Mutating a nanobody against CowN

The target is CowN, a nitrogen fixation sustaining protein from cyanobacteria.

Target sequence: MSQQNINRYISFEGTDCEEKSCRIIDYIKQYIENPPHPSRWSNYFRDKLESSLALGQDELFVVCSQMNNVRSLFREYKNTEALNLLEQVEEDCC

Starting nanobody: QVQLVESGGGLVQAGGSLRLSCAASGSIFRINVMGWYRQAPGKQRELVAAITRGERTNYADSVKGRFTLSRDNAKNTVYLQMNSLKPEDTAVYYCNVESEDSYWGQGTQVTVSS

Both chains are numbered sequentially, without antibody numbering. Every structure and every change in binding here comes from computer prediction, with nothing measured at the bench.

The starting nanobody sits on a mostly helical surface that includes the target's C-terminus. Binder L47, A50 and N58 lie against target F61, while binder V33 covers target C64 and S65. Binder N32, T52 and R53 gather around the terminal C94, and N32 also hydrogen bonds to target E90. In CDR2, R56 forms salt bridges with target E18 and D58. In CDR3, E98 rests on target S65 and E100 makes a backbone hydrogen bond to target N68.

Each round mutates the parent sequence, meaning the best design so far.

1. T52N lowers predicted affinity. The CDR2 threonine rests against target C94, and with asparagine the complex cannot be placed reliably. A more polar side chain without threonine's beta branch may fit this spot poorly.

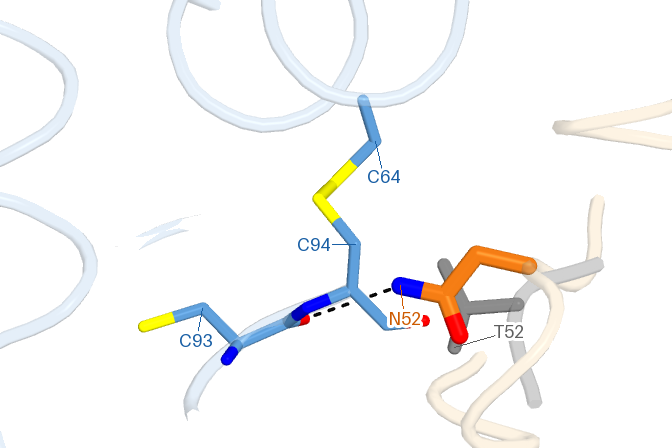
T52N near target C64, C93 and C94, with the old side chain gray, the new one orange and target residues blue. Here and below, any dashes link polar atoms that lie close in one sampled model; a bond that most other predictions lack is treated as absent in the text.

2. With T52A, predicted affinity is also lower. Alanine removes the hydroxyl and methyl from the residue touching target C94, and no dependable pose emerges. Since both replacements cost something, threonine's particular shape probably matters.

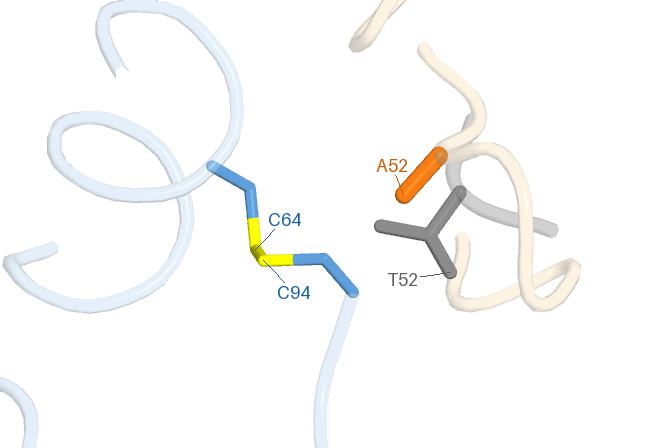
T52A beside target C64 and C94.

3. F29R, N32L and T57I together give lower predicted affinity. Binder F29 and T57 have no stable contacts to lose, but leucine cannot supply the side-chain hydrogen bonding of N32, which engages target E90. That is only a suspect, because the pose is uncertain and the mutations arrive together.

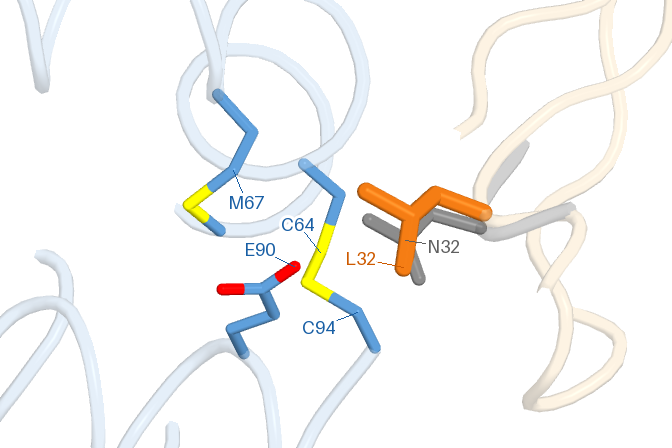
N32L with target C64, M67, E90 and C94.

4. E100D raises predicted affinity and becomes the parent sequence. Where the CDR3 glutamate makes just a backbone hydrogen bond to target N68, aspartate hydrogen bonds with target S65, Q66 and N68 and packs against N68 and N69. The shorter side chain may let the loop settle closer. Meanwhile binder R56 gives up its salt bridge to target E18 and picks up C17 and the C93 backbone.

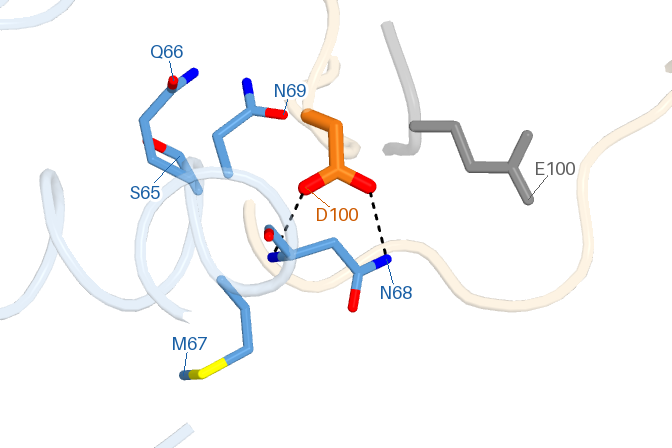
E100D near target S65, Q66, M67, N68 and N69, with the old binder overlaid on the new pose.

5. Combining N32Y and R53S makes predicted affinity much lower. In this parent, CDR1's N32 packs against target C64 and hydrogen bonds to its backbone, while R53 only grazes target E90 and C94. The mutant has no reliable pose, so either the added ring or the lost arginine could be responsible.

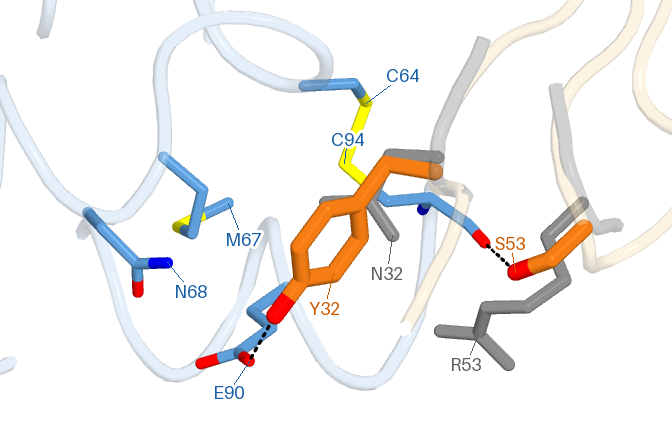
N32Y and R53S with target C64, M67, N68, E90 and C94.

6. V33Y, A50V and T57S send predicted affinity far lower. Binder V33 and A50 both sit against target F61, which T57 only brushes. Enlarging both small residues plausibly crowds that ring, though the placement is too uncertain to show a clash.

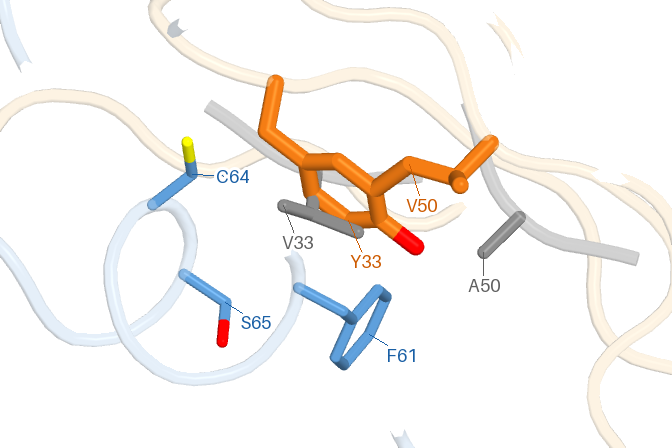
V33Y and A50V by target F61, C64 and S65.

7. For N32Y alone, predicted affinity is much lower. The asparagine that fits against target C64 becomes a bulky ring, and the model finds no convincing arrangement. In this parent, the tyrosine is enough to cause a large drop without R53S.

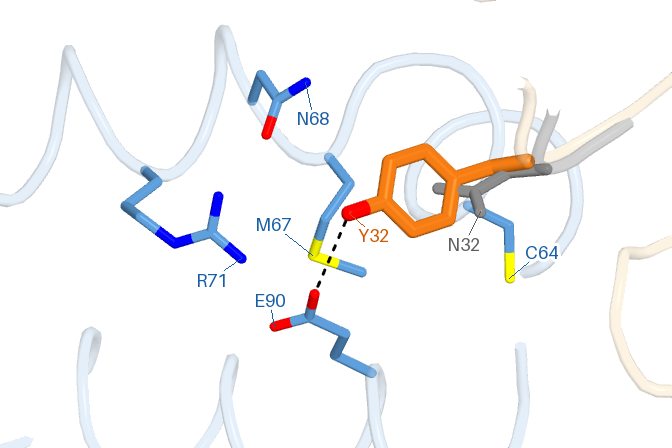
N32Y among target C64, M67, N68, R71 and E90.

8. N32Y, R53S and R56I likewise leave predicted affinity much lower. Beyond the round 5 mutations, this replaces an arginine that packs on target C17 and C93 and hydrogen bonds to the C93 backbone. Isoleucine does not rescue the pair, and the pose stays unresolved.

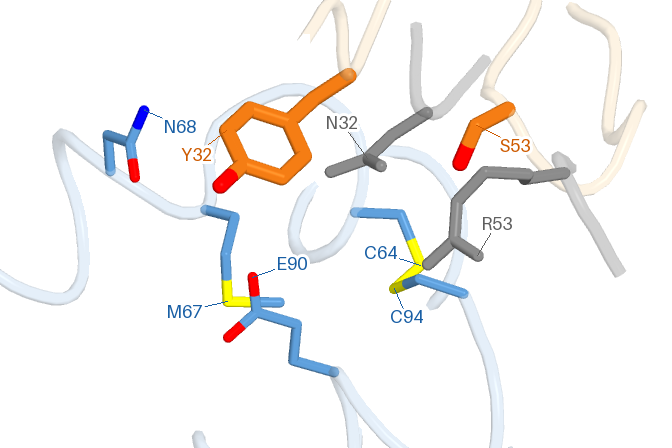
N32Y and R53S near target C64, M67, N68, E90 and C94.

9. R56S makes predicted affinity sharply lower. Arginine reaches target C17 and C93, whereas serine keeps no consistent contact. The loss could reflect the charged tip, the long carbon stem that provides packing, or both.

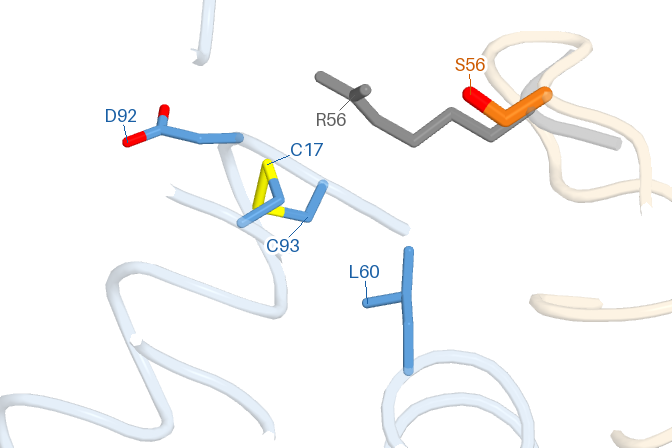
R56S with target C17, L60, D92 and C93.

10. With N32Y, G54A and R56I, predicted affinity is higher, and all three enter the parent sequence. Binder Y32 trades the hydrogen bond to target C64 for one to E90, and lies across C64, M67, E90 and C94. Binder A54 packs on target C93, replacing glycine's backbone hydrogen bond with C94. Binder I56 covers target C17, L60 and C93, a nonpolar patch suited to isoleucine, and binder T52 now hydrogen bonds to the C93 backbone. Given round 7, the tyrosine seems to depend on its CDR2 neighbors, but no single mutation can take the credit.

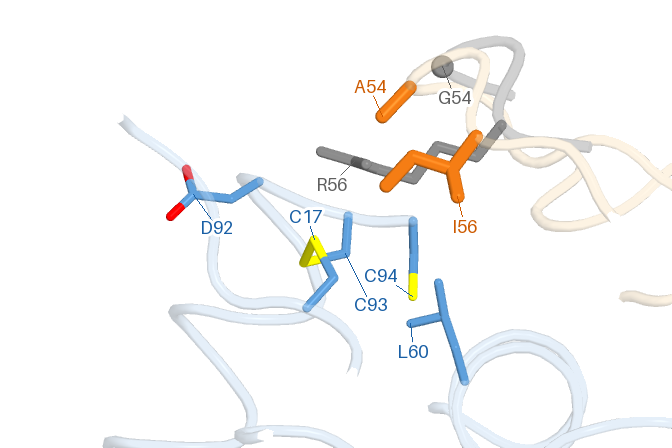
R56I and G54A beside target C17, L60, D92, C93 and C94.

11. V33I, R53S and N58K give much lower predicted affinity. In the parent, binder V33 touches target F61 and C64, R53 touches C94, and N58 touches F61. The mutant cannot be positioned with confidence, so the contacts do not say which change matters.

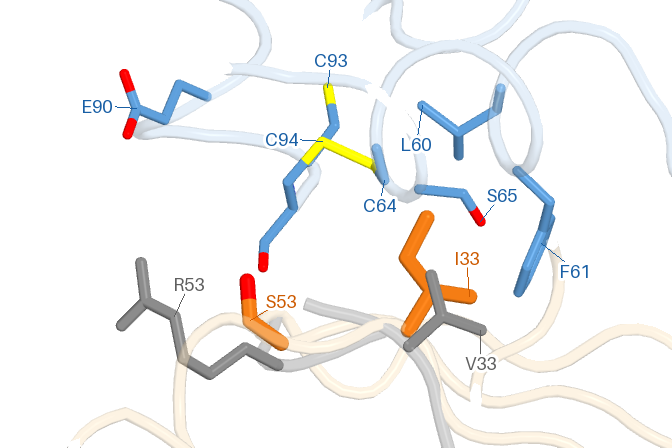
V33I and R53S overlaid on the earlier pose, with target L60, F61, C64, S65, E90, C93 and C94.

12. Predicted affinity is far lower after A50G, N58Q and E98M. The original residues contact target F61 and S65, but this nanobody lands elsewhere. Binder Q58 hydrogen bonds to target H37, G50 skims P38, and M98 meets P38, S39 and N43. These contacts belong to a different pose and do not make up for leaving the original one.

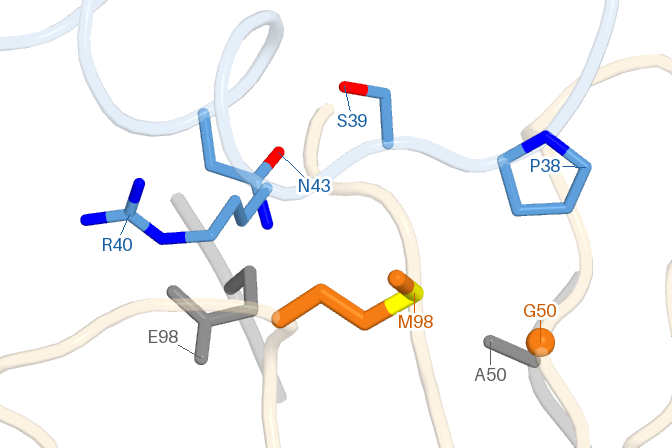
E98M and A50G near target P38, S39, R40 and N43, with the old binder overlaid on the new pose.

13. V33I with N58K leaves predicted affinity about the same, so the parent stays. Binder I33 keeps target F61 and C64 and adds S65. Binder K58 keeps F61 and forms a salt bridge with target D58. Round 11 differs only by R53S, which points to that mutation as the cause of its drop. The arginine may suit the target's acidic C-terminal end.

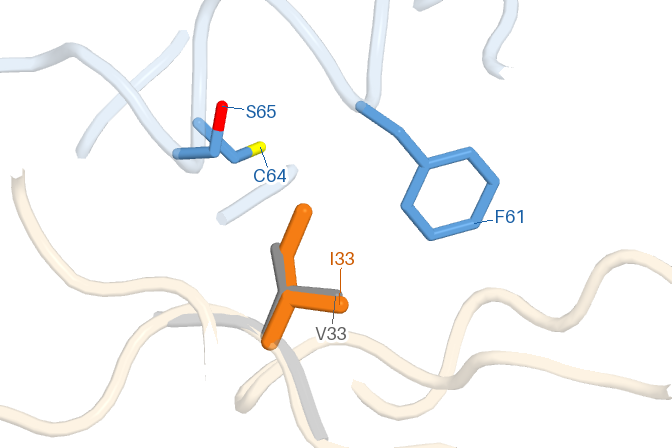
V33I against target F61, C64 and S65.

14. On its own, V33I gives lower predicted affinity. Isoleucine again reaches target S65, but binder T52 and N58 lose touch with F61, and D100 loses its backbone hydrogen bond with S65. The extra carbon may nudge neighbors off the surface, a cost that N58K appears to offset in round 13.

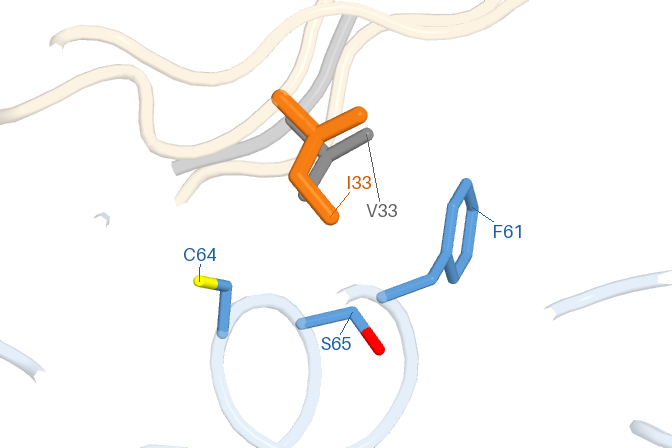
V33I with target F61, C64 and S65.

15. V33I, R53S and E55R push predicted affinity much lower. Binder E55 has no stable target contact, so the direct changes fall beside target F61, C64 and C94. No trustworthy pose results. This fits the earlier trouble with R53S and V33I, and leaves the effect of E55R unknown.

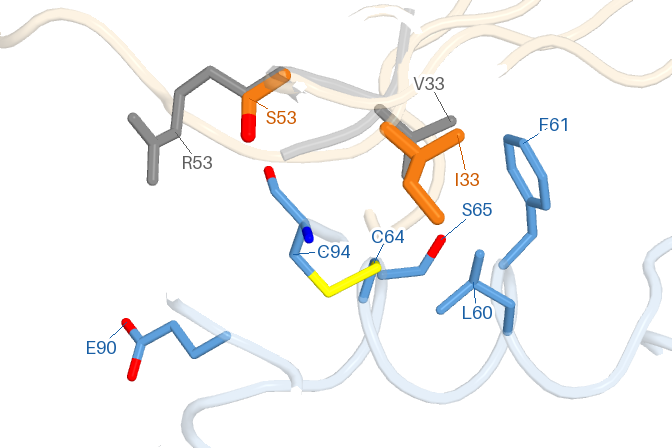
V33I and R53S overlaid on the earlier pose, with target L60, F61, C64, S65, E90 and C94.

16. F29G plus N58K yields higher predicted affinity, and both are carried forward. Binder position 29 makes no lasting contact before or after, and K58 packs on target F61 as asparagine does, without the salt bridge of round 13. The gains appear elsewhere: binder R30 hydrogen bonds to the target's E90 backbone, and framework R45 and L47 meet target L55 and G56. Binder D100 loses backbone-mediated hydrogen bonds with target S65, Q66 and N68. Glycine may free CDR1 to reposition R30, but the two mutations are not separated here.

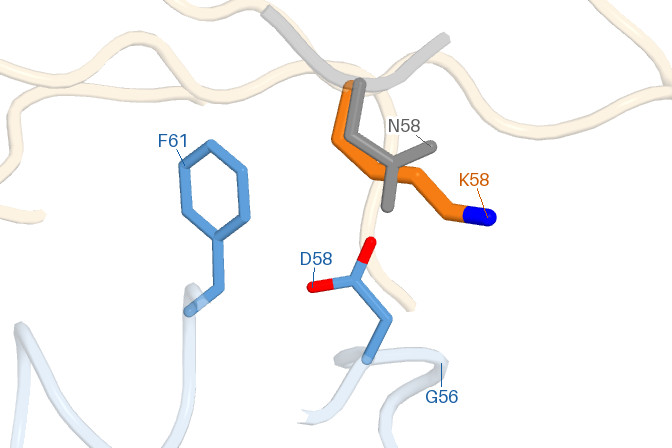
N58K near target G56, D58 and F61.

17. R30Q and I56T together make predicted affinity lower. Binder R30 forms salt bridges with target E90 and E91, while neutral glutamine holds no contact. Binder T56 keeps target L60 and hydrogen bonds to the C93 backbone, but loses isoleucine's packing on C17 and C93. Either loss could account for the result.

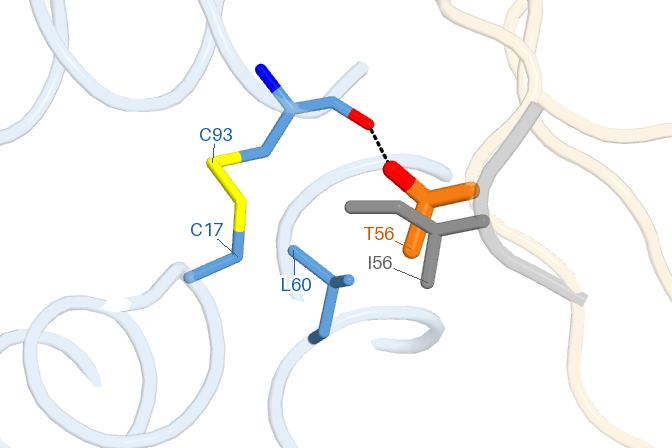
I56T with target C17, L60 and C93.

18. I56S also lowers predicted affinity. Isoleucine covers target C17, L60 and C93, whereas serine only grazes L60, F61 and C93, and binder R30 loses its hydrogen bond to the E90 backbone. With round 9, this suggests that position 56 needs enough hydrocarbon to reach the patch, which both arginine and isoleucine have.

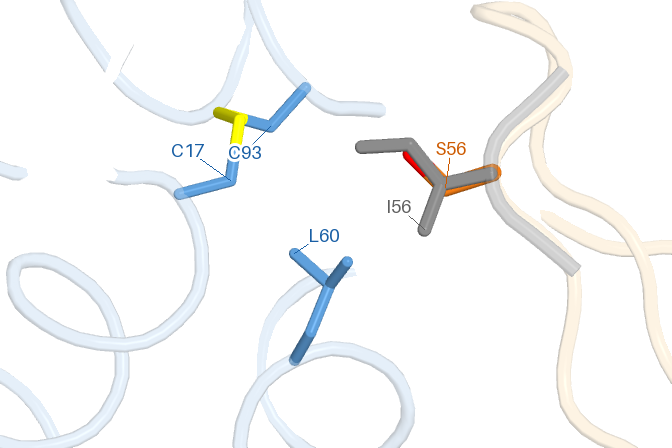
I56S with target C17, L60 and C93.

19. After T52E, predicted affinity is much lower. Threonine here packs on target F61 and C94 and hydrogen bonds to the C93 backbone, and the glutamate variant has no credible pose. A longer, negatively charged side chain probably fits badly in this snug spot near the target's terminus.

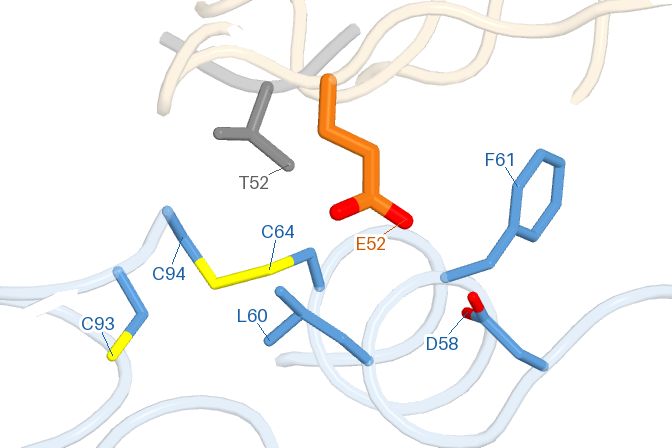
T52E among target D58, L60, F61, C64, C93 and C94.

The best design is the one from round 16, carrying F29G, N32Y, G54A, R56I, N58K and E100D. Its predicted affinity is much higher than the starting nanobody's, and its interface is modelled with confidence.

Final nanobody: QVQLVESGGGLVQAGGSLRLSCAASGSIGRIYVMGWYRQAPGKQRELVAAITRAEITKYADSVKGRFTLSRDNAKNTVYLQMNSLKPEDTAVYYCNVESDDSYWGQGTQVTVSS

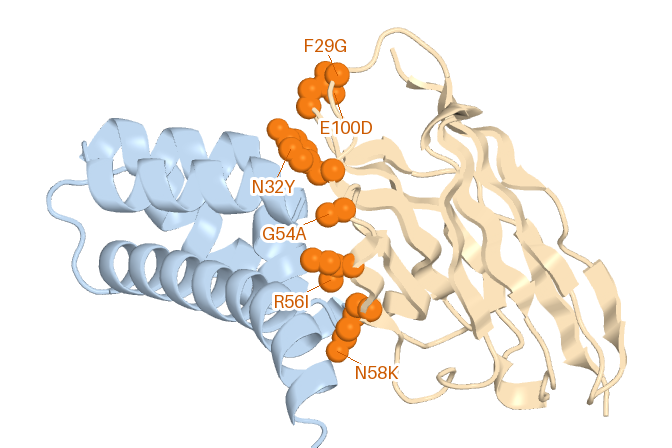
The final complex, with the target pale blue, the binder pale orange and side chains that differ from the start as orange spheres.

The predictions favor a binder that fits closely around target F61 and C64 while holding the C-terminal stretch from E90 to C94. Around F61, that means compact V33, A50 and T52, with K58 alongside. At the terminus, they favor keeping R53 on target C94, A54 on C93, and a sizeable nonpolar side chain such as I56 across C17, L60 and C93. Y32 covers target C64 and M67 and hydrogen bonds to E90, but is favored only in the company of A54 and I56.

At the edges, positively charged R30 complements target E90 and E91, framework Y37, R45 and L47 engage target L55 to Q57, and E98 rests on S65. Aspartate is preferred to glutamate at binder position 100 when tested, although it is not among the final design's main contacts. The predictions argue against replacing T52, enlarging V33, putting serine at binder position 53 or 56, and assuming that a mutation behaves the same way once its neighbors change.